The target is a DUF5619 domain-containing protein from Pseudomonadota.

Target sequence: MTEQDAAPSCPLPREPDYSGVEVVELHPDPSPKDYREAMELANRVADEKLGEHMLLSWYDRDRDFESPQHASECHVDSAVPGYVDYGLYHGAKLKVDIEDGRFVFFYMPVEL

Starting minibinder: QSARDDERDEQLDEIREQYDAFLQMLRRKARRNGGRMTRRMRRALRLARKIYRDQMRQVLRRFR

Co-folded model of the target and the binder:
């Protein structure tokens, strides 16, 4: 198997490119019980930052659930999870990260 | 019903709930626009439907 140590023959890097994406990290108190409470918090951030918005993708670590994912163009054991790739591909402008990756949501603004 | 079927159904329900919430927002906006959807609202709906389909397909492939 021909693998590269750390060299990027693949255009997609091992870490996500958040250029043009506002990243908001939250550690709410009390901690959200589940993804539904986390989503309510994230939606409020999206309302504040973007106004009208669309949720593009999201991840719930408690259940290892991601929705949806977009396959990387490279096979280098990418560190970019499918839901991250999908959100960025579709034009996410906001990432809301709750409790260090426990719940992660990607949003874009919509012009209505 | 198996635990696998229950997990699949829960994930499908979560996707539907997110999509339904978006539709409700669009319906409220359309009511404020005399019941008519604008070009921008129709474009947003098309994108939301694509995302919904992608999410549903992923779950169905994962769990059959």
């Amino acid at each position: 198997m021909t693998e590269q140590d750390a060299a990027p023959s693949c255009p997609l890097p091992r870490e996500p490119d958040y250029s043009g994406v506002e990243v908001v990290e939250l550690h709410p108190d009390p901690s959200p019980k589940d993804y539904r409470e986390a989503m309510e918090l994230a939606n409020r951030v999206a309302d504040e930052k973007l106004g009208e918005h669309m949720l593009l993708s999201w991840y719930d670590r408690d259940r290892d659930f991601e929705s949806p994912q977009h396959a990387s163009e490279c096979h280098v054991d990418s560190a970019v999870p499918g839901y991250v790739d999908y959100g960025l591909y579709h034009g996410a402008k906001l990432k809301v990260d709750i409790e260090d990756g426990r719940f992660v949501f990607f949003y874009m603004p919509v012009e209505l | 019903q198996s635990a696998r079927d229950d997990e699949r159904d829960e994930q499908l329900d979560e996707i539907r709930e997110q999509y339904d919430a978006f539709l409700q927002m669009l319906r409220r906006k359309a009511r404020r626009n005399g019941g008519r959807m604008t070009r921008r609202m129709r474009r947003a709906l098309r994108l939301a439907r694509k995302i919904y389909r992608d999410q549903m397909r992923q779950v169905l492939r994962r769990f059959r």

All structures and outcomes here are computed predictions, and none has been measured.

What does L47G, which removes a side chain from the binder's second helix, do to the design?

Prediction: It is predicted to weaken binding. Leu47 rests against the target's Met54 and Met108, and with glycine there the binder can no longer be placed reliably. Lost hydrophobic contact is a likely cause, though glycine may also loosen the helix. The starting design remains the incumbent, the best so far.

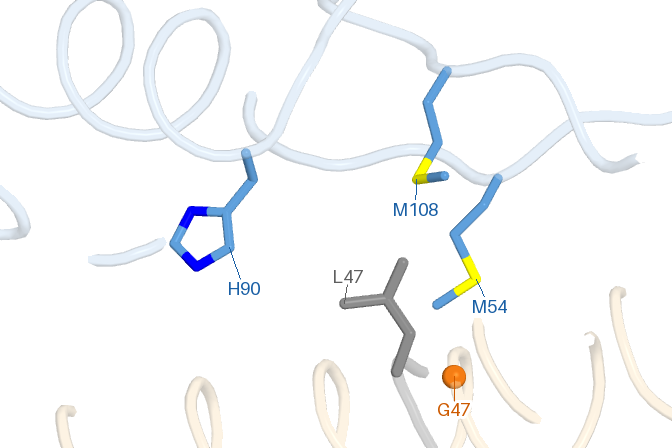
L47G beside target Met54, His90 and Met108, with the old side chain in gray, the new residue in orange and the target's residues in blue. In every panel, a dashed line is a polar contact in that particular model; a bond that most other predictions lack is treated as absent in the text.

What about E10Q, which turns an acid in the first helix into a neutral amide?

Prediction: Computed binding goes up, and this variant becomes the incumbent. Glu10 and Gln10 both merely graze the target's Arg63, so the contacts do not explain the gain.

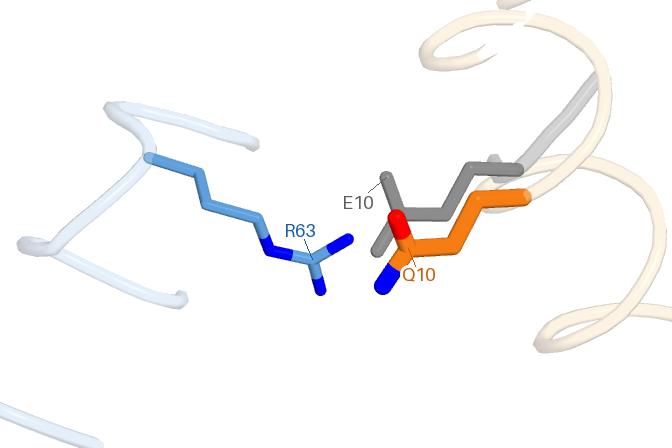
E10Q near target Arg63.

How does A48L, a larger hydrophobic residue in the second helix, fare?

Prediction: Computed binding holds about level, and the substitution is not kept. Leucine lies against the target's Met54 just as alanine does. The binder's Phe22 also reaches target Val110, but an added contact need not bring a benefit.

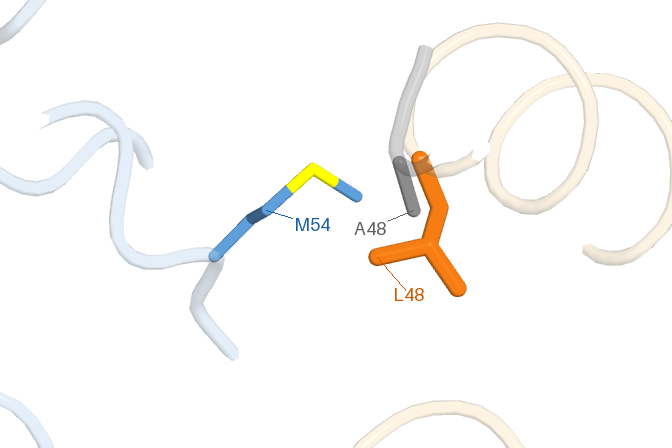
A48L next to target Met54.

What follows from K50Q, which takes a positive charge off the second helix?

Prediction: The modelled interface is about as good as before, so the incumbent stays. Either side chain only brushes the target's Tyr86 and His90, suggesting that the charge contributes little in this design.

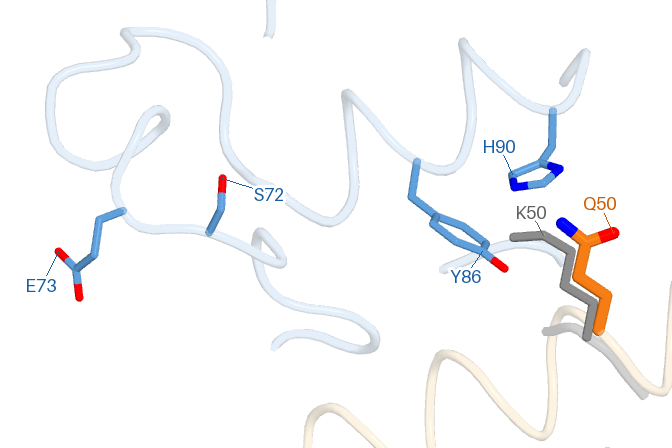
K50Q with target Ser72, Glu73, Tyr86 and His90.

And if L26E puts an acid in place of a leucine in the first helix?

Prediction: Computed binding goes down sharply, and Leu26 stays. The leucine meets the target's Leu112, whereas the glutamate variant has no dependable modelled position on the target. A carboxylate is costly to take out of water and probably makes a poor partner for this nonpolar residue.

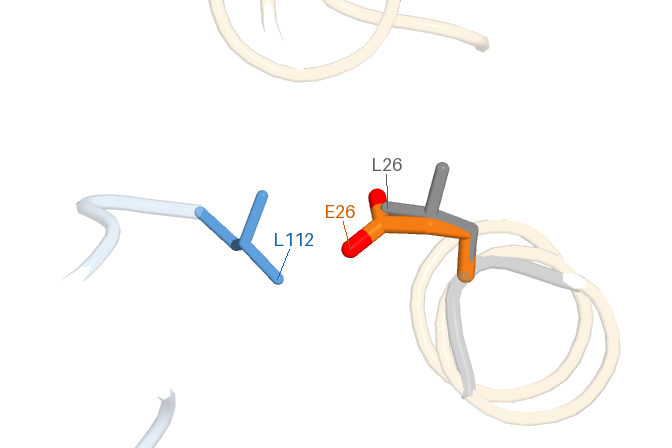
L26E near target Leu112, with the variant overlaid on the earlier design's pose.

What happens with Q10E/E17A, which restores one glutamate in the first helix and removes another?

Prediction: The pair is predicted to diminish binding and is set aside. Ala17 cannot form Glu17's salt bridge to target Arg36, and position 10 loses its faint contact with target Arg63. The binder's Arg62 also gives up a hydrogen bond to the backbone of target Asp64. Both substitutions may contribute, since one reverses an earlier gain and the other removes a charge pair.

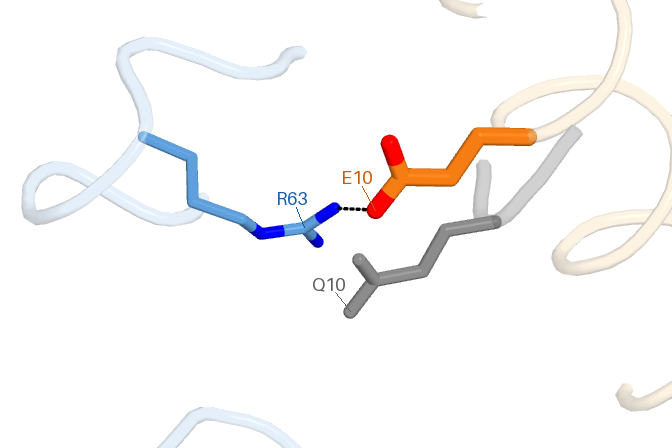
Q10E near target Arg63.

How does the second helix take L47Q/Q55Y, which introduces an amide and an aromatic ring?

Prediction: The modelled interface deteriorates, and neither substitution is kept. Gln47 still lies against target Met54 and Met108. Tyr55 retains Gln55's contacts with target Ser67 and Pro68 and its hydrogen bond to the Leu56 backbone. It trades a hydrogen bond to Ser67 for one to the Leu55 backbone and adds packing against Leu56 and Trp58, while binder Glu14 gains a hydrogen bond to target Tyr35. A polar amide beside methionines may cost more than all this repays, but the round cannot separate the substitutions.

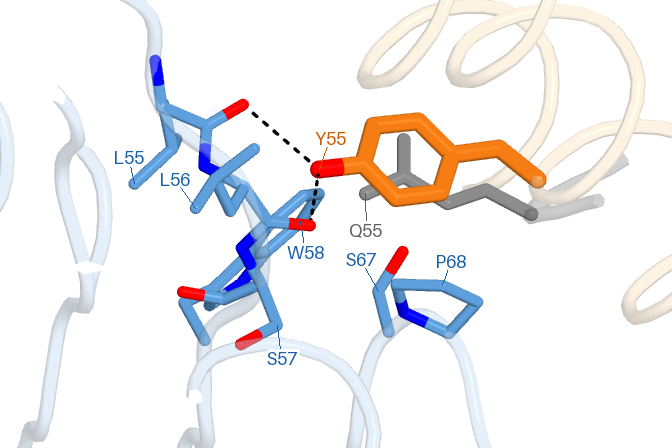
Q55Y among target Leu55, Leu56, Ser57, Trp58, Ser67 and Pro68.

What does A44L, another enlargement in the second helix, bring?

Prediction: It is predicted to weaken binding, so Ala44 remains. Alanine skims target Met54 and Leu112, while leucine presses against Met108 and Leu112. The binder's Met25 and Leu26 both lose Leu112, with Met25 moving to target Val110. Binder Arg40 swaps packing against target Glu111 for a backbone hydrogen bond, and Leu47 reaches target His90. The added bulk seems to displace useful neighbours.

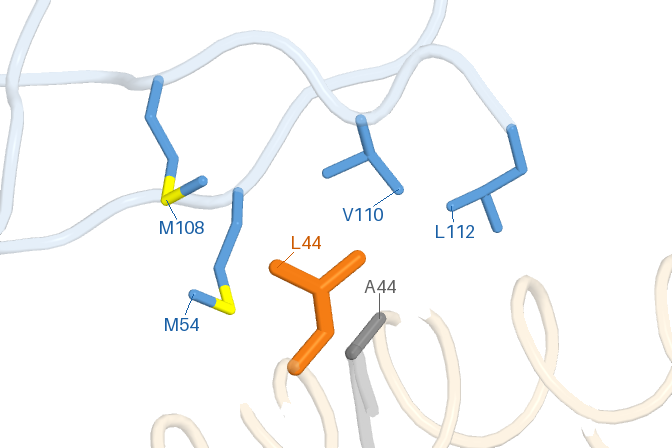
A44L with target Met54, Met108, Val110 and Leu112.

What if the first helix carries E17V, a small branched residue in place of an acid?

Prediction: Computed binding goes down, and the incumbent stands. The salt bridge to target Arg36 disappears, valine finds no lasting partner, and binder Val59 loses target Phe65. Together with the E17A round, this suggests that the charge pair matters, although valine is also less at home in a helix.

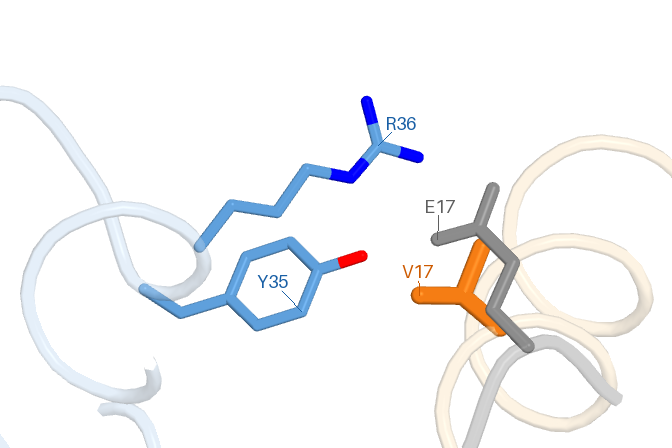
E17V beside target Tyr35 and Arg36.

One helical turn earlier, what is the effect of E14G?

Prediction: This substitution is predicted to diminish binding and is dropped. Glu14 leans on target Tyr35 and forms a salt bridge with Arg63, whereas glycine only grazes Trp58 and Ser67. Binder Gln18, Asp54 and Val59 also lose their packing against target Met39, Tyr86 and Phe65, respectively. Glu14 may therefore help to seat both helices.

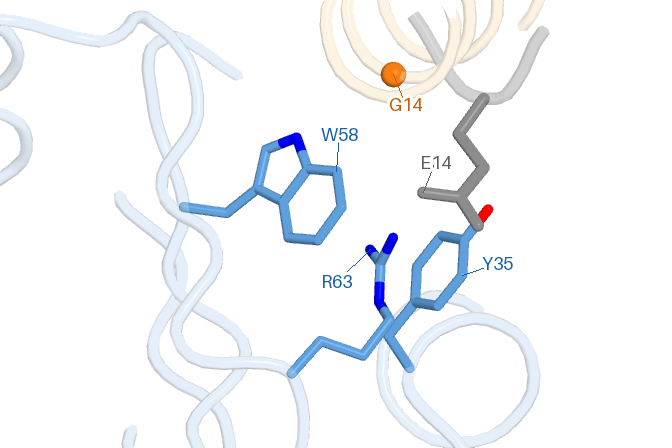
E14G with target Tyr35, Trp58 and Arg63.

How does Q18W, a large aromatic residue midway along the first helix, compare?

Prediction: The modelled interface deteriorates, leaving the incumbent in place. Gln18 touches target Met39 and Leu55, but tryptophan keeps only Leu55. Its rigid rings probably fit this site poorly.

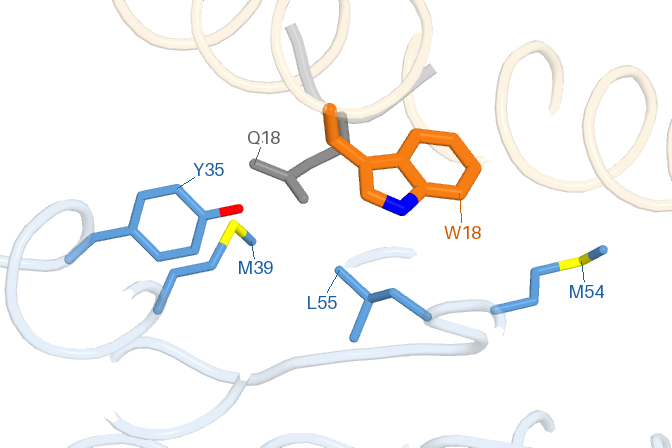
Q18W among target Tyr35, Met39, Met54 and Leu55.

What comes of R57S, which shortens and neutralizes a side chain in the second helix?

Prediction: Computed binding is essentially unchanged, and Arg57 is retained. Neither residue holds a consistent contact with the target, which plausibly explains the indifference.

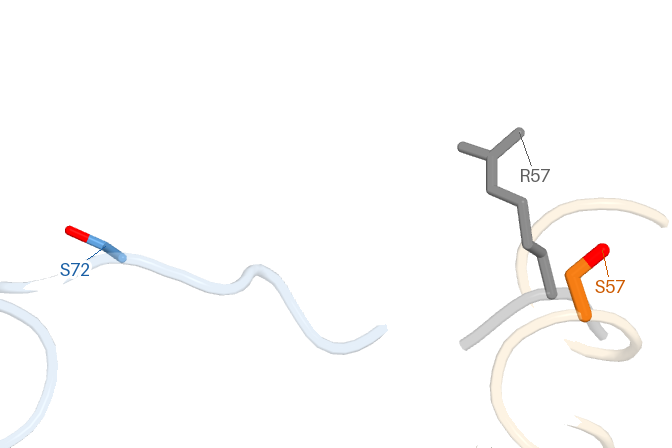
R57S with target Ser72.

Back in the first helix, what does the branched hydrocarbon of Q18I do?

Prediction: It is predicted to strengthen binding and joins E10Q in the incumbent. Isoleucine preserves glutamine's contacts with target Met39 and Leu55 and adds Trp58. Given the tryptophan result, this patch appears to reward a hydrophobic side chain only when its size and shape fit.

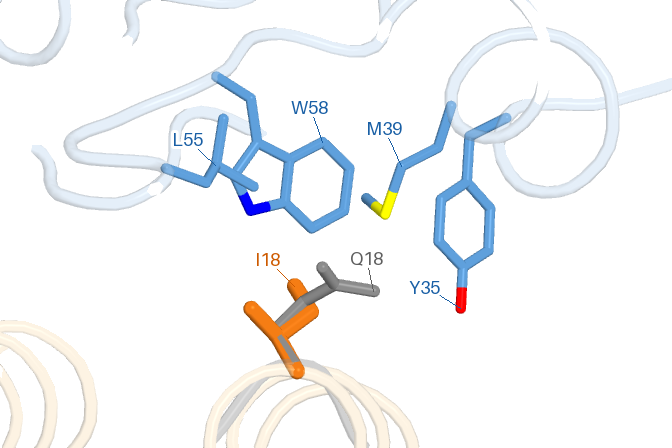
Q18I among target Tyr35, Met39, Leu55 and Trp58.

What about changing adjacent residues of that helix with E14A/I15T?

Prediction: Computed binding goes down, and the pair is discarded. Ala14 touches target Phe65 in place of Tyr35 and the Arg63 salt bridge, while Thr15, like isoleucine, hardly reaches target Ser67. Binder Gln11, Phe22 and Gln55 gain contacts, but Lys50 loses a hydrogen bond to target His90, and Ile51 leaves target Met54 and Leu56. The missing salt bridge is a reasonable suspect, as with E14G, though I15T may share the blame.

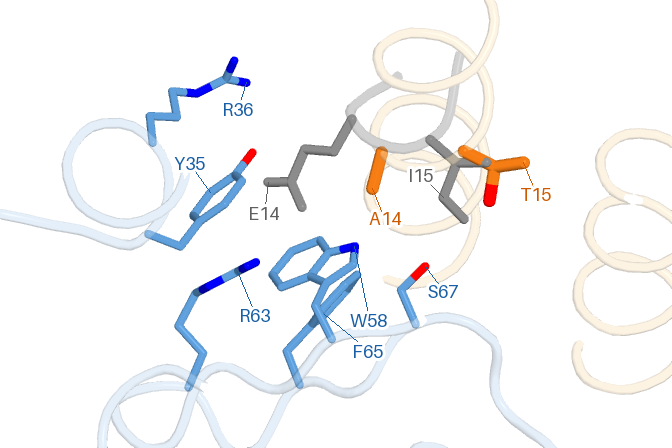
E14A/I15T with target Tyr35, Arg36, Trp58, Arg63, Phe65 and Ser67.

Where does I51M, an exchange of hydrophobic residues in the second helix, lead?

Prediction: It is predicted to weaken binding greatly, so Ile51 stays. Isoleucine nestles against target Met54, Leu56 and Tyr86, and methionine loses Met54. Binder Asp54 also loses its hydrogen bond and packing with target Tyr86, and Lys50 its hydrogen bond to target His90. The compact, branched shape seems to hold this region in a way that a flexible chain cannot.

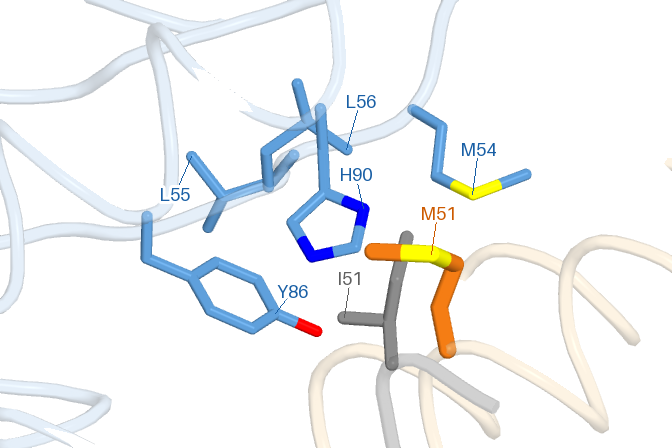
I51M among target Met54, Leu55, Leu56, Tyr86 and His90.

How does Q10D/Q55L, with a substitution in each helix, turn out?

Prediction: The modelled interface deteriorates, and the incumbent is unchanged. Asp10 lacks Gln10's slight contact with target Arg63. Leu55 keeps target Pro68 but loses Ser67 and the hydrogen bond to the Leu56 backbone. Either the return of an acid at position 10 or the reduced contact at 55 could be responsible.

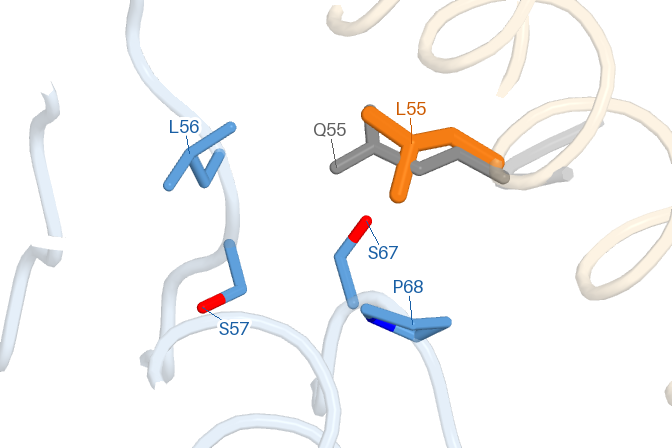
Q55L beside target Leu56, Ser57, Ser67 and Pro68.

What results from Q58G, which removes a side chain near the end of the second helix?

Prediction: The substitution is predicted to boost binding and enters the incumbent. Gln58 rests on target Pro68, whereas glycine just brushes Gln69, and binder Ile51 loses its contact with target Tyr86. These losses offer no explanation for the improvement.

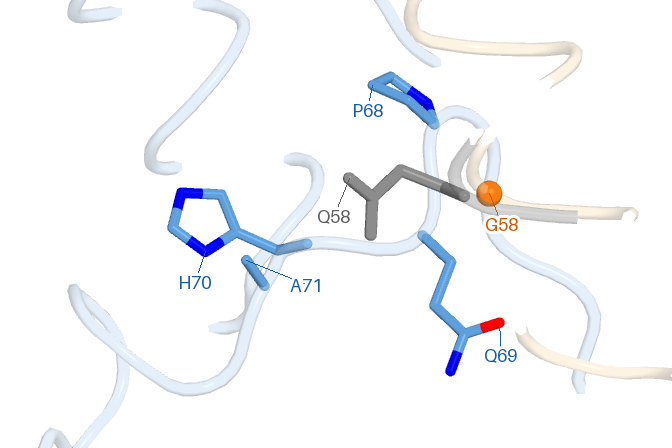
Q58G with target Pro68, Gln69, His70 and Ala71.

What does M25T, a shorter and more polar residue in the first helix, do?

Prediction: Computed binding stays about the same, and Met25 is kept. Methionine sits against target Leu112, while threonine makes only glancing contact with it and with Glu52. Close packing from this position appears dispensable.

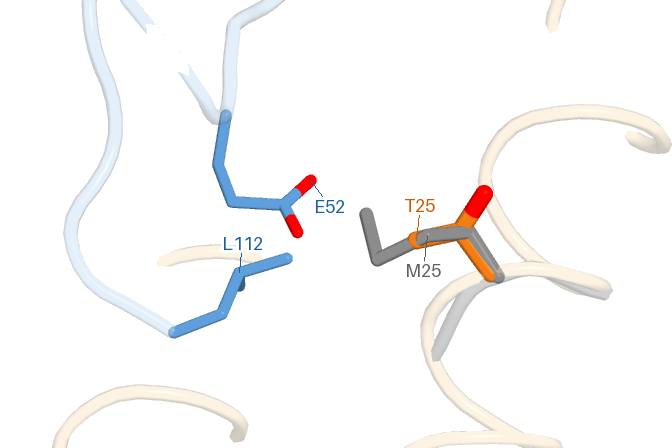
M25T near target Glu52 and Leu112.

How does the design respond to L47F/Q55M, an aromatic ring and a flexible nonpolar chain in the second helix?

Prediction: The modelled interface improves, and both substitutions are carried forward. Phe47 keeps leucine's contacts with target Met54 and Met108 and extends to Leu56 and His90. Met55 still lies against target Ser67 and Pro68, without glutamine's hydrogen bond to the Leu56 backbone. Binder Ile51 regains target Tyr86 and adds His90. Broader nonpolar packing is a plausible reason, but neither substitution is tested alone.

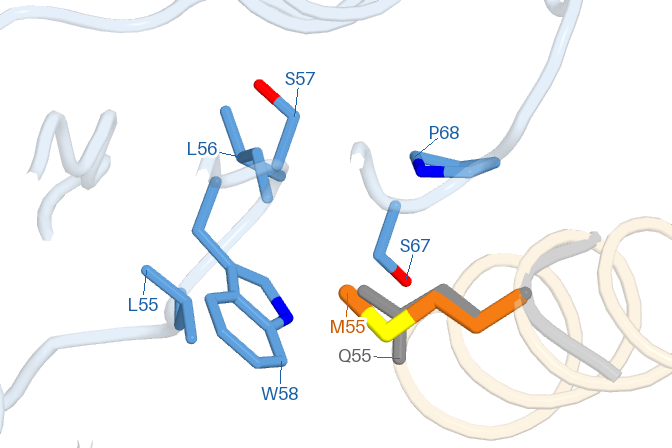
Q55M among target Leu55, Leu56, Ser57, Trp58, Ser67 and Pro68.

The best design overall carries E10Q/Q18I/L47F/Q55M/Q58G. It is predicted to bind far better than the starting design, and its interface is modelled with confidence.

Final minibinder: QSARDDERDQQLDEIREIYDAFLQMLRRKARRNGGRMTRRMRRALRFARKIYRDMMRGVLRRFR

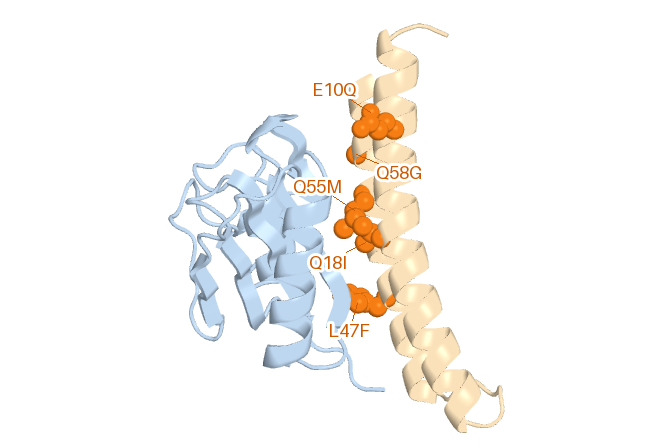
The whole final complex, with the target in pale blue, the binder in pale orange and the side chains that differ from the start as orange spheres.

So what does this target want from a binder? The predictions favor a well-fitted hydrophobic centre. The binder's Ile18 meets target Met39, Leu55 and Trp58, its Ile51 meets Leu56, Tyr86 and His90, and its Leu26 meets Leu112. Binder position 47 suits a substantial nonpolar residue over target Met54 and Met108, with Phe47 and Met55 favored as a pair. Beside this centre, the predictions favor acids at binder positions 14 and 17, paired with target Arg63 and Arg36. Gln10 and Gly58 are preferred too, for reasons the contacts leave open.

The predictions argue against removing those salt bridges, putting a charge at binder position 26, stripping the side chain from 47, or adding bulk such as leucine at 44 or tryptophan at 18. Even methionine for Ile51 is strongly disfavored, so on this surface the shape of a hydrophobic side chain appears to matter along with its chemistry.